# Antibody Fv substitutions against a Desulfatibacillum DUF4911 protein

A helical phenylalanine, contacted by both the heavy and light chains of the starting antibody Fv, lay at the centre of the site studied here. The target was a DUF4911 domain-containing protein from Desulfatibacillum, possibly a single domain of it. All structures were computed, and every effect came from comparing predicted interfaces, with nothing measured.

Target sequence: MECNLHKYRVDPREIHFIRFIMEACDHVAVVSTIDVKSGLISLSVPPDREEEAEEIMNSLGRSMFLDKLEDREQTP

Starting Fv: VH: EVQLQQSGPELVKPGASVKISCKASGYTFTSYFTNWVKQSHGKSLEWIGNIFPQLGSASYNQKFKGKATLTVDKSSTTAYMELRSLTSEDSAVYYCTRLESPFIALQYWGQGTTLTVSS VL: DIVMTQSHKFMSTSVGDRVSITCKASQDVSDYLAWYQQKPGQSPKLLIYSASTRQTGVPDRFTGSGSGTDFTFTISSVQAEDLAVYYCQQLEELPFTFGGGTKLEIK

In silico complex, binder last:
């Protein structure tokens, strides 16, 4: 039951939309807002859903501002 | 101009199925949820569910699980809703509508599709 | 599910009057609240989003206020063309839910 946290900076107004996306994808991630004004969020992702969650965020990043803030890149 | 053009009225018998289409134009179809809403005569609006065309992923109001199935065809920019096992309670006007982003509201609506289920 | 309650199903008014329509949510929906106008034979039309922001092209006489659970939609000076049913809708969480509607009648 342990989830990994991934931090992103997004346009604050997109946060609710990102949450709806994750819900429509069988709740692949839980979105928590760290700071509304700066658009800082975290995604809580089960270990077996990491690749799916990243693919979704990469897809969204092609049409909106999304800046991943993790210090380490995910290993392929 | 953003447009959502729905298929025409349907008159069907109980027990049958129907597939209502919603042709989108004037925007990037894959970038917005398409939502479906039911309006029974003399009654309020009920949200049925939505679908995100890029992923084909759908969420449903629990009330409509097993009744409605949402799909998309990205190449024709068309959303579909299939309603099955029809009864007189399914007689209504059905709308497709686009969920706006970044503000959250339903701004663009199809013209509605009237479904009449009668024996 | 969040229940949206519009306490009046019908309201009767005269041209030039001020009218307010209320909408109450069963849980906090923040400002994720929209108001729609539906004229006979037409699709709903978005008037207000984010509780208080007018959609482009919507006349200034239409205003929205409130946050959390208690919301008000006001027409400051009713016009004959405002004959319609008005719906609130929460968009804080799925399933999105609508109020029962308030039909405005112009006498």
């Amino acid at each position: 039951m342990e989830c990994n946290l991934h931090k992103y900076r997004v346009d604050p107004r997109e946060i609710h939309f990102i949450r709806f996306i994750m819900e429509a994808c069988d709740h692949v991630a839980v979105v928590s807002t760290i700071d509304v004004k700066s658009g800082l969020i975290s995604l809580s992702v089960p270990p077996d859903r990491e690749e799916e969650a990243e693919e979704i965020m990469n897809s969204l990043g092609r049409s909106m501002f999304l800046d991943k803030l993790e210090d380490r890149e995910q290993t392929p | 101009e953003v447009q959502l053009q729905q298929s025409g009225p349907e008159l069907v018998k109980p027990g049958a199925s129907v597939k209502i289409s919603c042709k989108a134009s004037g925007y990037t179809f894959t970038s917005y949820f398409t939502n479906w809403v039911k309006q029974s005569h003399g009654k309020s609006l009920e949200w049925i569910g939505n679908i995100f065309p890029q992923l084909g992923s759908a969420s449903y109001n629990q009330k409509f699980k097993g009744k409605a199935t949402l799909t998309v065809d990205k190449s024709s920019t068309t959303a579909y809703m299939e309603l099955r096992s029809l009864t007189s309670e399914d007689s209504a006007v059905y709308y497709c509508t686009r969920l706006e982003s970044p503000f959250i509201a339903l701004q663009y609506w199809g013209q509605g599709t009237t479904l009449t289920v009668s024996s | 599910d969040i229940v949206m309650t519009q306490s009046h199903k019908f309201m009767s008014t005269s041209v030039g009057d001020r009218v307010s329509i209320t909408c109450k949510a069963s849980q906090d929906v923040s400002d994720y609240l929209a108001w729609y106008q539906q004229k006979p034979g037409q699709s709903p039309k978005l008037l207000i989003y984010s509780a208080s922001t007018r959609q482009t092209g919507v006349p200034d006489r239409f205003t929205g206020s409130g946050s959390g659970t208690d919301f008000t939609f006001t027409i400051s000076s009713v016009q004959a063309e405002d004959l319609a049913v008005y719906y609130c809708q929460q968009l804080e969480e799925l399933p999105f839910t609508f109020g029962g509607g308030t039909k405005l009648e112009i006498k």

Heavy and light chain residues carry the prefixes H: and L:, target residues carry none, and numbering is sequential along each chain. The central phenylalanine, Phe20, initially met H:Phe33, H:Leu99, L:Leu94 and L:Phe96. Each trial was built on and compared with the incumbent, the best design up to that point.

## 1. Positions H:101, H:104 and L:32

The combination of H:p.Ser101Asp, H:p.Ile104Tyr and L:p.Tyr32Trp underperformed the starting design in silico. In CDR-H3, H:Ser101 had hydrogen-bonded to Glu14 and packed against Phe17, while H:Ile104 grazed His16 and Phe20. L:Tyr32 of CDR-L1 had rested on His16. No reliable binding mode was predicted for the variant. An aspartate beside Glu14 could have caused charge repulsion, but its effect was inseparable from those of the larger aromatics.

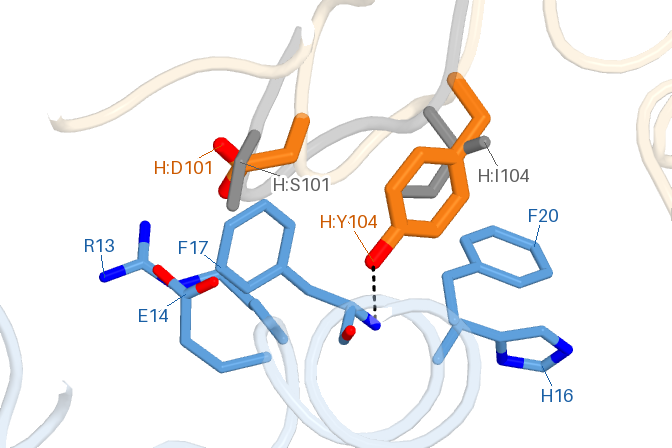
H:p.Ile104Tyr and H:p.Ser101Asp near Arg13, Glu14, His16, Phe17 and Phe20, with old side chains gray, new ones orange and target residues blue. These views use one predicted model apiece and draw its polar contacts as dashes; only those that persist from model to model count as bonds in the text.

## 2. Position H:57

H:p.Ser57Gly outperformed the starting design in silico and became the incumbent. The CDR-H2 serine had packed against Ala24 and Cys25, whereas glycine only brushed Ala24. However, H:Ala58 gained a backbone-to-backbone hydrogen bond with Ala24, H:Leu55 reached Cys25, and L:Glu92 packed against His16. Removing the side chain probably let the loop settle against the end of the target helix.

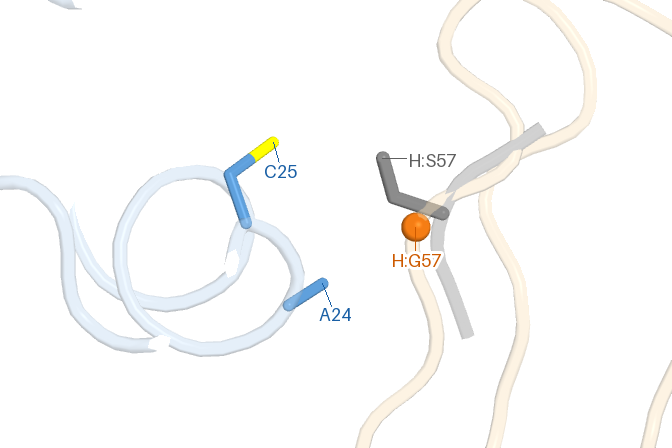
H:p.Ser57Gly beside Ala24 and Cys25.

## 3. Positions H:57, L:94 and L:96

With H:p.Gly57Ser, L:p.Leu94Val and L:p.Phe96Tyr, the design underperformed by a wide margin in silico and could not be placed confidently on the target. The first substitution undid the previous gain. In CDR-L3, L:Leu94 had contacted Phe20 and Glu23, and L:Phe96 had contacted Phe20. Shortening one and adding a hydroxyl to the other may also have disturbed this nonpolar cluster.

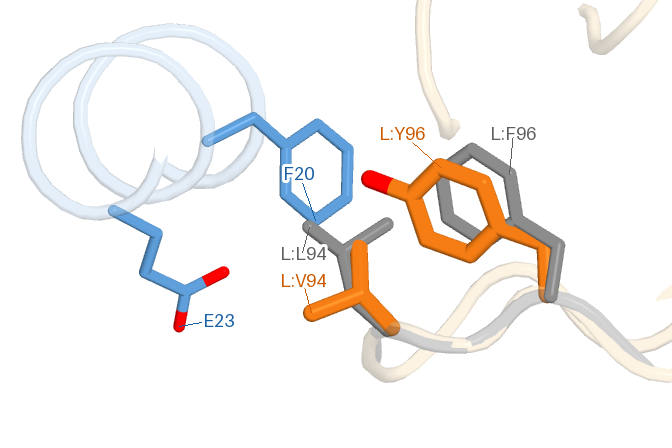
L:p.Leu94Val and L:p.Phe96Tyr near Phe20 and Glu23, with the variant laid onto the earlier design's pose.

## 4. Position L:92

L:p.Glu92Tyr underperformed the incumbent in silico. This CDR-L3 glutamate had formed a salt bridge with Arg19 and hydrogen bonds to both Arg19 and His16. Tyrosine kept a backbone hydrogen bond and packing with His16 but lost Arg19, and H:Ile104 came away from Phe20. A neutral ring apparently could not replace the carboxylate at this basic patch.

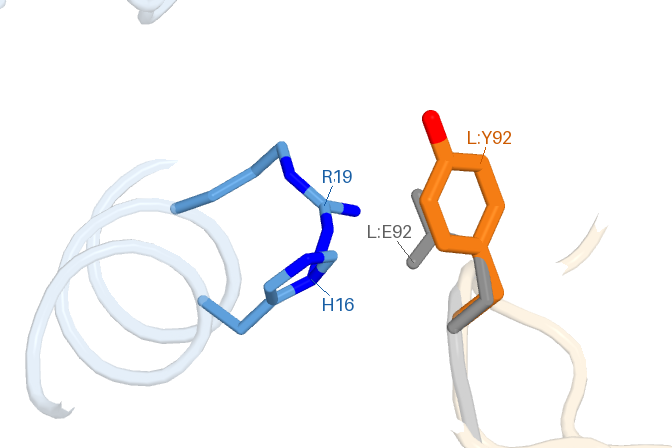
L:p.Glu92Tyr beside His16 and Arg19.

## 5. Positions H:57, L:92 and L:94

A large in silico underperformance followed H:p.Gly57Val, L:p.Glu92Asp and L:p.Leu94Tyr. Aspartate preserved the charge but lost His16 and Arg19, merely grazing Phe20, which suggested that reach mattered too. L:Tyr94 kept the leucine's packing and added a hydrogen bond to the Phe20 backbone. H:Val57 packed against Cys25, but H:Leu55 lost that contact, and the hydrogen bonds from H:Ala58 and H:Ser59 to the Ala24 backbone disappeared. Either disrupted region could have driven the decline.

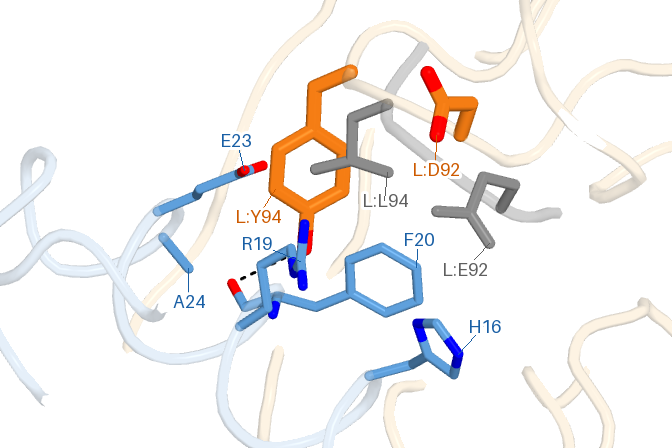
L:p.Glu92Asp and L:p.Leu94Tyr with His16, Arg19, Phe20, Glu23 and Ala24.

## 6. Positions H:33, H:58 and L:96

Together, H:p.Phe33Tyr, H:p.Ala58Lys and L:p.Phe96Tyr underperformed heavily in silico, leaving no dependable pose. H:Phe33 of CDR-H1 had lain against Phe17, Phe20, Ile21 and Ala24, L:Phe96 against Phe20, and H:Ala58 had bonded to Ala24 through its backbone. Hydroxyls may have been costly to bury on this hydrophobic face, although the lysine could also have contributed.

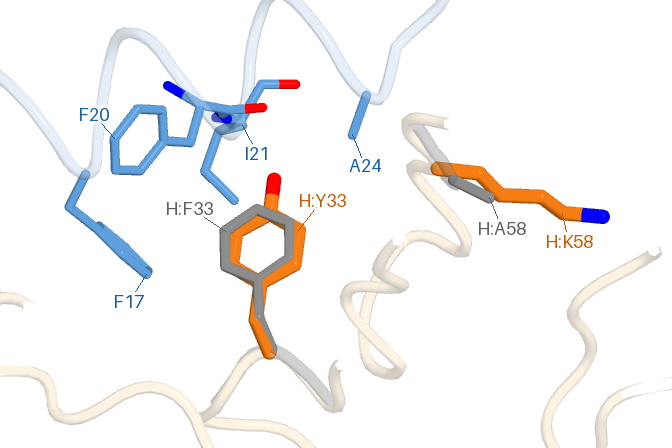
H:p.Phe33Tyr and H:p.Ala58Lys near Phe17, Phe20, Ile21 and Ala24, with the variant laid onto the earlier design's pose.

## 7. Positions H:59, H:99 and L:93

The variant carrying H:p.Ser59Arg, H:p.Leu99Phe and L:p.Glu93Asp also underperformed greatly in silico. Beforehand, H:Ser59 of CDR-H2 had hydrogen-bonded to the Ala24 backbone, H:Leu99 of CDR-H3 had packed against Phe20, and L:Glu93 had lightly touched Arg19 and Phe20. Crowding by the arginine or phenylalanine was plausible, but the prediction was too uncertain to show new contacts.

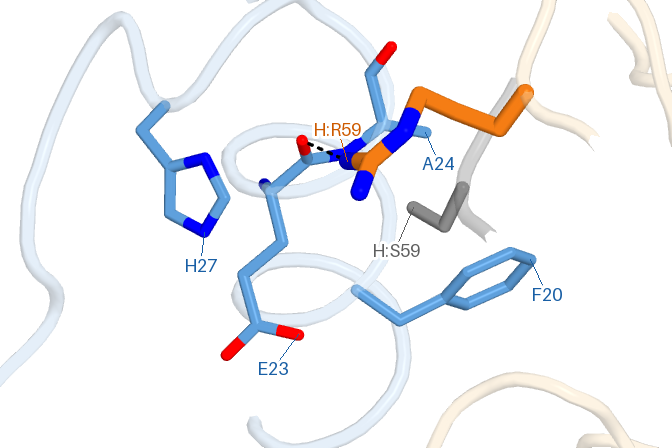
H:p.Ser59Arg near Phe20, Glu23, Ala24 and His27.

## 8. Position H:33

H:p.Phe33Asn alone underperformed severely in silico. Of the phenylalanine's hydrophobic partners, asparagine retained only Phe17. The pose shifted, with H:Thr30 and H:Ser31 forming hydrogen bonds to the target's Ser59 and Ser63 region. Meanwhile H:Phe52 lost Phe17, H:Leu99 lost Phe20, and H:Ser59 lost Ala24. The ring thus appeared to anchor the whole arrangement in a way that a small polar amide could not.

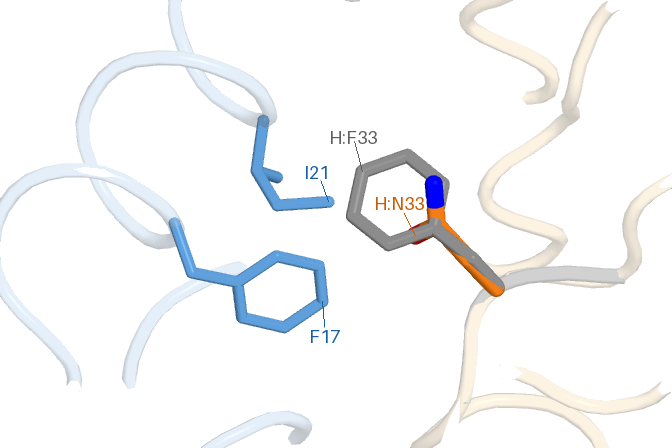
H:p.Phe33Asn with Phe17 and Ile21, with the old binder laid onto the new pose.

## 9. Position H:59

In silico, the single substitution H:p.Ser59Lys underperformed the incumbent by far, and no trustworthy complex emerged. Serine's short hydroxyl had suited a close hydrogen bond to the Ala24 backbone. Like the earlier arginine, lysine was probably too long for that spacing, though the positive charge they share could also have been responsible.

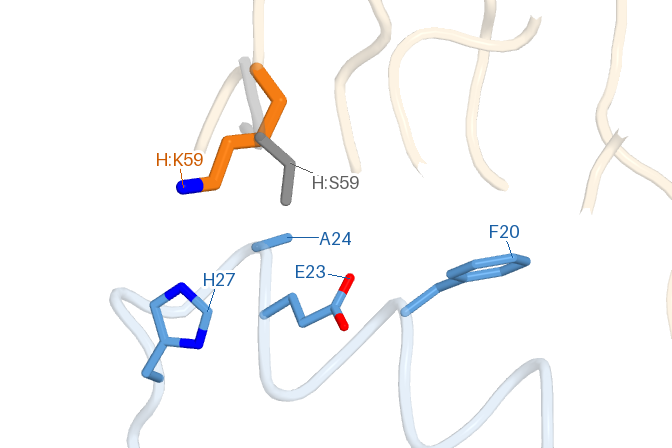
H:p.Ser59Lys near Phe20, Glu23, Ala24 and His27.

## 10. Positions H:33, H:101 and H:104

Combining H:p.Phe33Pro, H:p.Ser101Val and H:p.Ile104Leu produced a design that strongly underperformed in silico and lacked a credible pose. Proline removed the ring from the hydrophobic face, valine removed the hydroxyl that had bonded to Glu14, and leucine reshaped a side chain touching Phe20. Trial 8 suggested that losing the ring could have sufficed, but no substitution was isolated here.

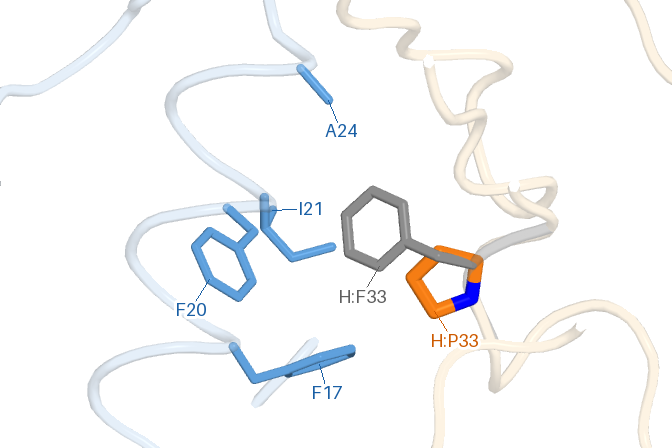
H:p.Phe33Pro near Phe17, Phe20, Ile21 and Ala24, with the variant laid onto the earlier design's pose.

## 11. Position H:101

H:p.Ser101Arg outperformed the incumbent in silico and replaced it. The serine's hydrogen bond to Glu14 became a salt bridge, and arginine also packed against Phe17, although H:Ile104 lost its contact with Phe20. Arginine probably suited this spot because it offered a charged tip to the acid and a long stem to the neighbouring ring, a pairing that aspartate and valine lacked.

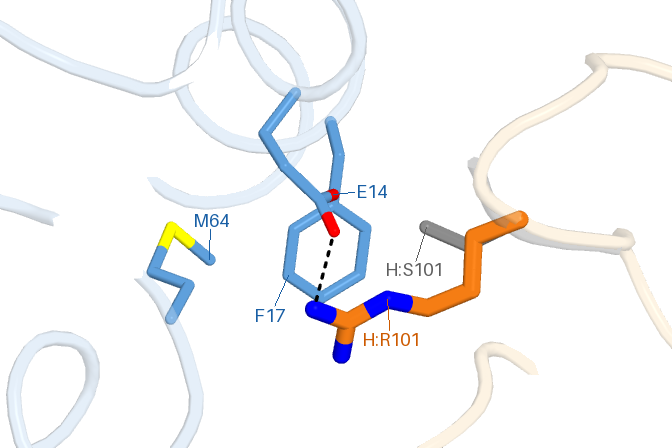
H:p.Ser101Arg with Glu14, Phe17 and Met64.

## 12. Positions H:33, H:57 and L:32

The set H:p.Phe33Trp, H:p.Gly57Val and L:p.Tyr32Gln underperformed the new incumbent substantially in silico. Tryptophan kept the phenylalanine's partners, and valine packed against Ala24 and Cys25. L:Gln32 still touched His16 but lacked the tyrosine's hydrogen bond, and L:Glu92 lost a hydrogen bond there too. As in trial 5, which also contained H:Val57, H:Ala58 and H:Ser59 lost their bonds to Ala24. New contacts from H:Gln54, H:Leu55 and H:Ile104 evidently did not compensate.

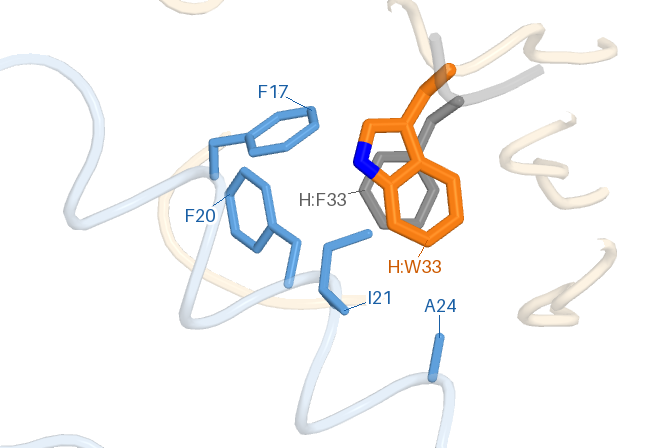
H:p.Phe33Trp against Phe17, Phe20, Ile21 and Ala24.

## 13. Positions H:101, L:32 and L:96

H:p.Arg101Ile, L:p.Tyr32Ser and L:p.Phe96Arg jointly underperformed by a large amount in silico, with no convincing placement of the Fv. They removed the side chains that had paired with Glu14, hydrogen-bonded to His16 and packed against Phe20, respectively. Any of these losses, or a charge introduced beside Phe20, might have been responsible.

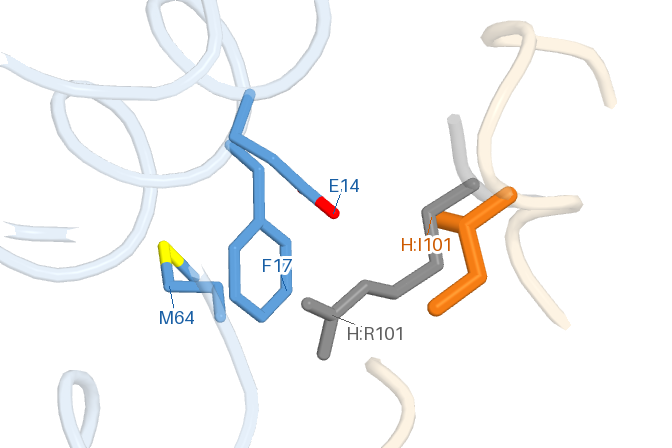
H:p.Arg101Ile near Glu14, Phe17 and Met64, with the variant laid onto the earlier design's pose.

## 14. Position H:102

H:p.Pro102Tyr roughly matched the incumbent in silico and was not retained. Both proline and tyrosine at this CDR-H3 position packed against Arg13. H:Ile104 gained packing with His16 while L:Glu92 lost it, so the larger ring seemed mainly to redistribute contacts.

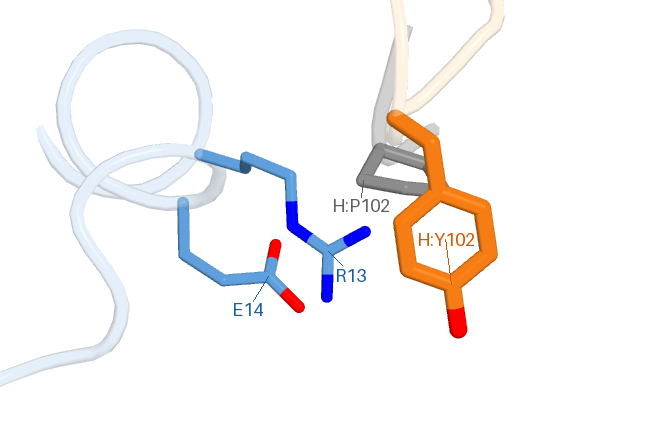
H:p.Pro102Tyr beside Arg13 and Glu14.

## 15. Position H:31

Performance in silico was essentially unchanged by H:p.Ser31Leu, and the incumbent stayed. The CDR-H1 serine had barely reached Phe17. Leucine packed against Ser63, and H:Ile104 gained His16 and Phe20. These added contacts did not explain the lack of improvement, though a small polar partner such as Ser63 may have offered leucine little.

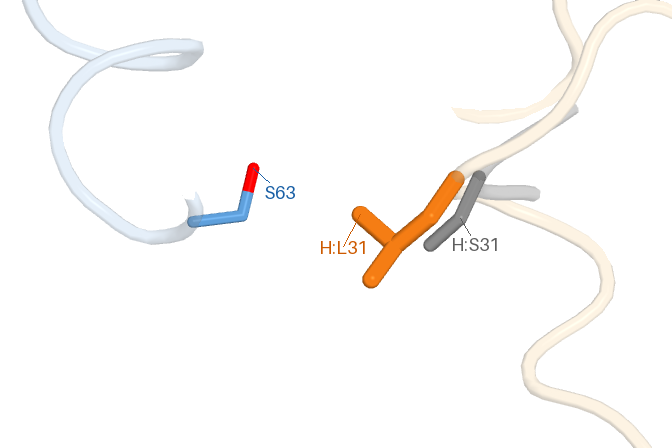
H:p.Ser31Leu beside Ser63.

## 16. Positions H:31, H:55 and H:102

Introduced together, H:p.Ser31Leu, H:p.Leu55Phe and H:p.Pro102Tyr outperformed the incumbent in silico, and all were carried forward. In CDR-H2, H:Leu55 had packed against Ile56, whereas phenylalanine spread across Ile21, Cys25, Ile56, Ser59 and Leu60 of the target. H:Leu31 only skimmed Phe17 and Ser63, and H:Tyr102 contacted Arg13 and Glu14. His16 packing again passed from L:Glu92 to H:Ile104.

Because the other substitutions had each been neutral alone, the ring filling this largely hydrophobic patch was the likeliest source of the gain. It was not tested by itself, so a joint effect remained possible.

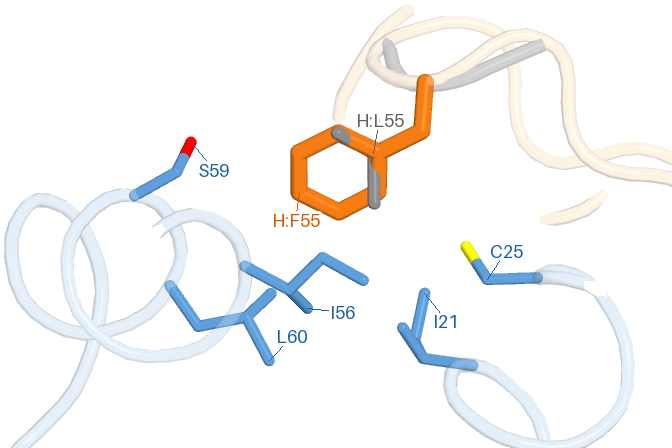
H:p.Leu55Phe among the target's Ile21, Cys25, Ile56, Ser59 and Leu60.

## 17. Position L:94

L:p.Leu94Phe performed about level with the incumbent in silico and was not adopted. Leucine had packed against Glu23, and phenylalanine reached Phe20 as well. H:Ile104 also regained Phe20, but H:Ser59 lost its hydrogen bond to Ala24, which may have offset the extra packing.

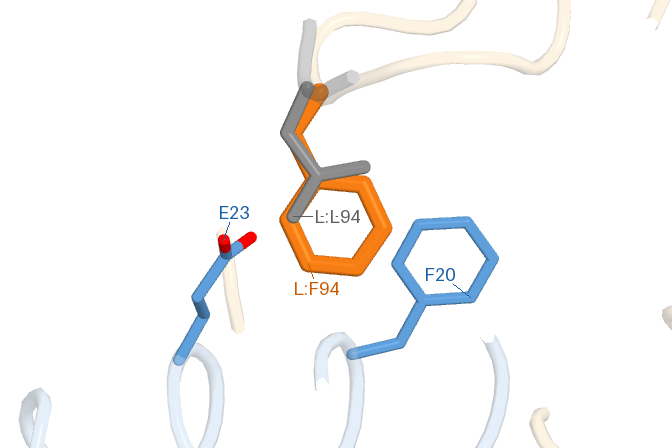
L:p.Leu94Phe beside Phe20 and Glu23.

## Final design and target preferences

The best design was that of trial 16, carrying H:p.Ser31Leu, H:p.Leu55Phe, H:p.Ser57Gly, H:p.Ser101Arg and H:p.Pro102Tyr. It far outperformed the starting Fv in silico, and its interface was predicted with confidence.

Final Fv: VH: EVQLQQSGPELVKPGASVKISCKASGYTFTLYFTNWVKQSHGKSLEWIGNIFPQFGGASYNQKFKGKATLTVDKSSTTAYMELRSLTSEDSAVYYCTRLERYFIALQYWGQGTTLTVSS VL: DIVMTQSHKFMSTSVGDRVSITCKASQDVSDYLAWYQQKPGQSPKLLIYSASTRQTGVPDRFTGSGSGTDFTFTISSVQAEDLAVYYCQQLEELPFTFGGGTKLEIK

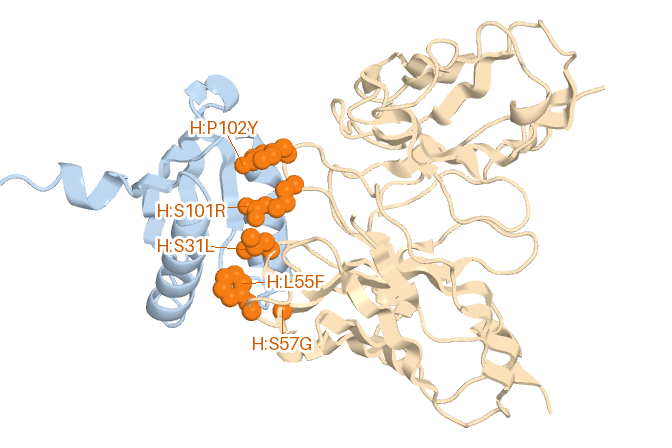
The final complex, with the target pale blue, the binder pale orange and side chains that differ from the start as orange spheres.

The predictions favored nonpolar coverage of Phe17, Phe20, Ile21 and Ala24, centred on H:Phe33 and supported by H:Phe52, H:Leu99 and L:Phe96. A further ring at H:55 probably helped by extending that coverage toward Ile56 and Leu60. Around this core they favored long, complementary charges, with H:Arg101 facing Glu14 and L:Glu92 facing Arg19, while L:Tyr32 bonded to His16. Near Ala24 they favored glycine at H:57 and serine at H:59, which allowed close hydrogen bonding to the target backbone.

Single substitutions argued against a small polar residue at H:33, a long basic one at H:59 and loss of the acid at L:92. Valine at H:57, aspartate at L:92 and polar replacements for L:Phe96 appeared only in underperforming combinations, so the case against them was weaker. Extra bulk at H:31, H:102 or L:94 was tolerated but brought no predicted benefit alone.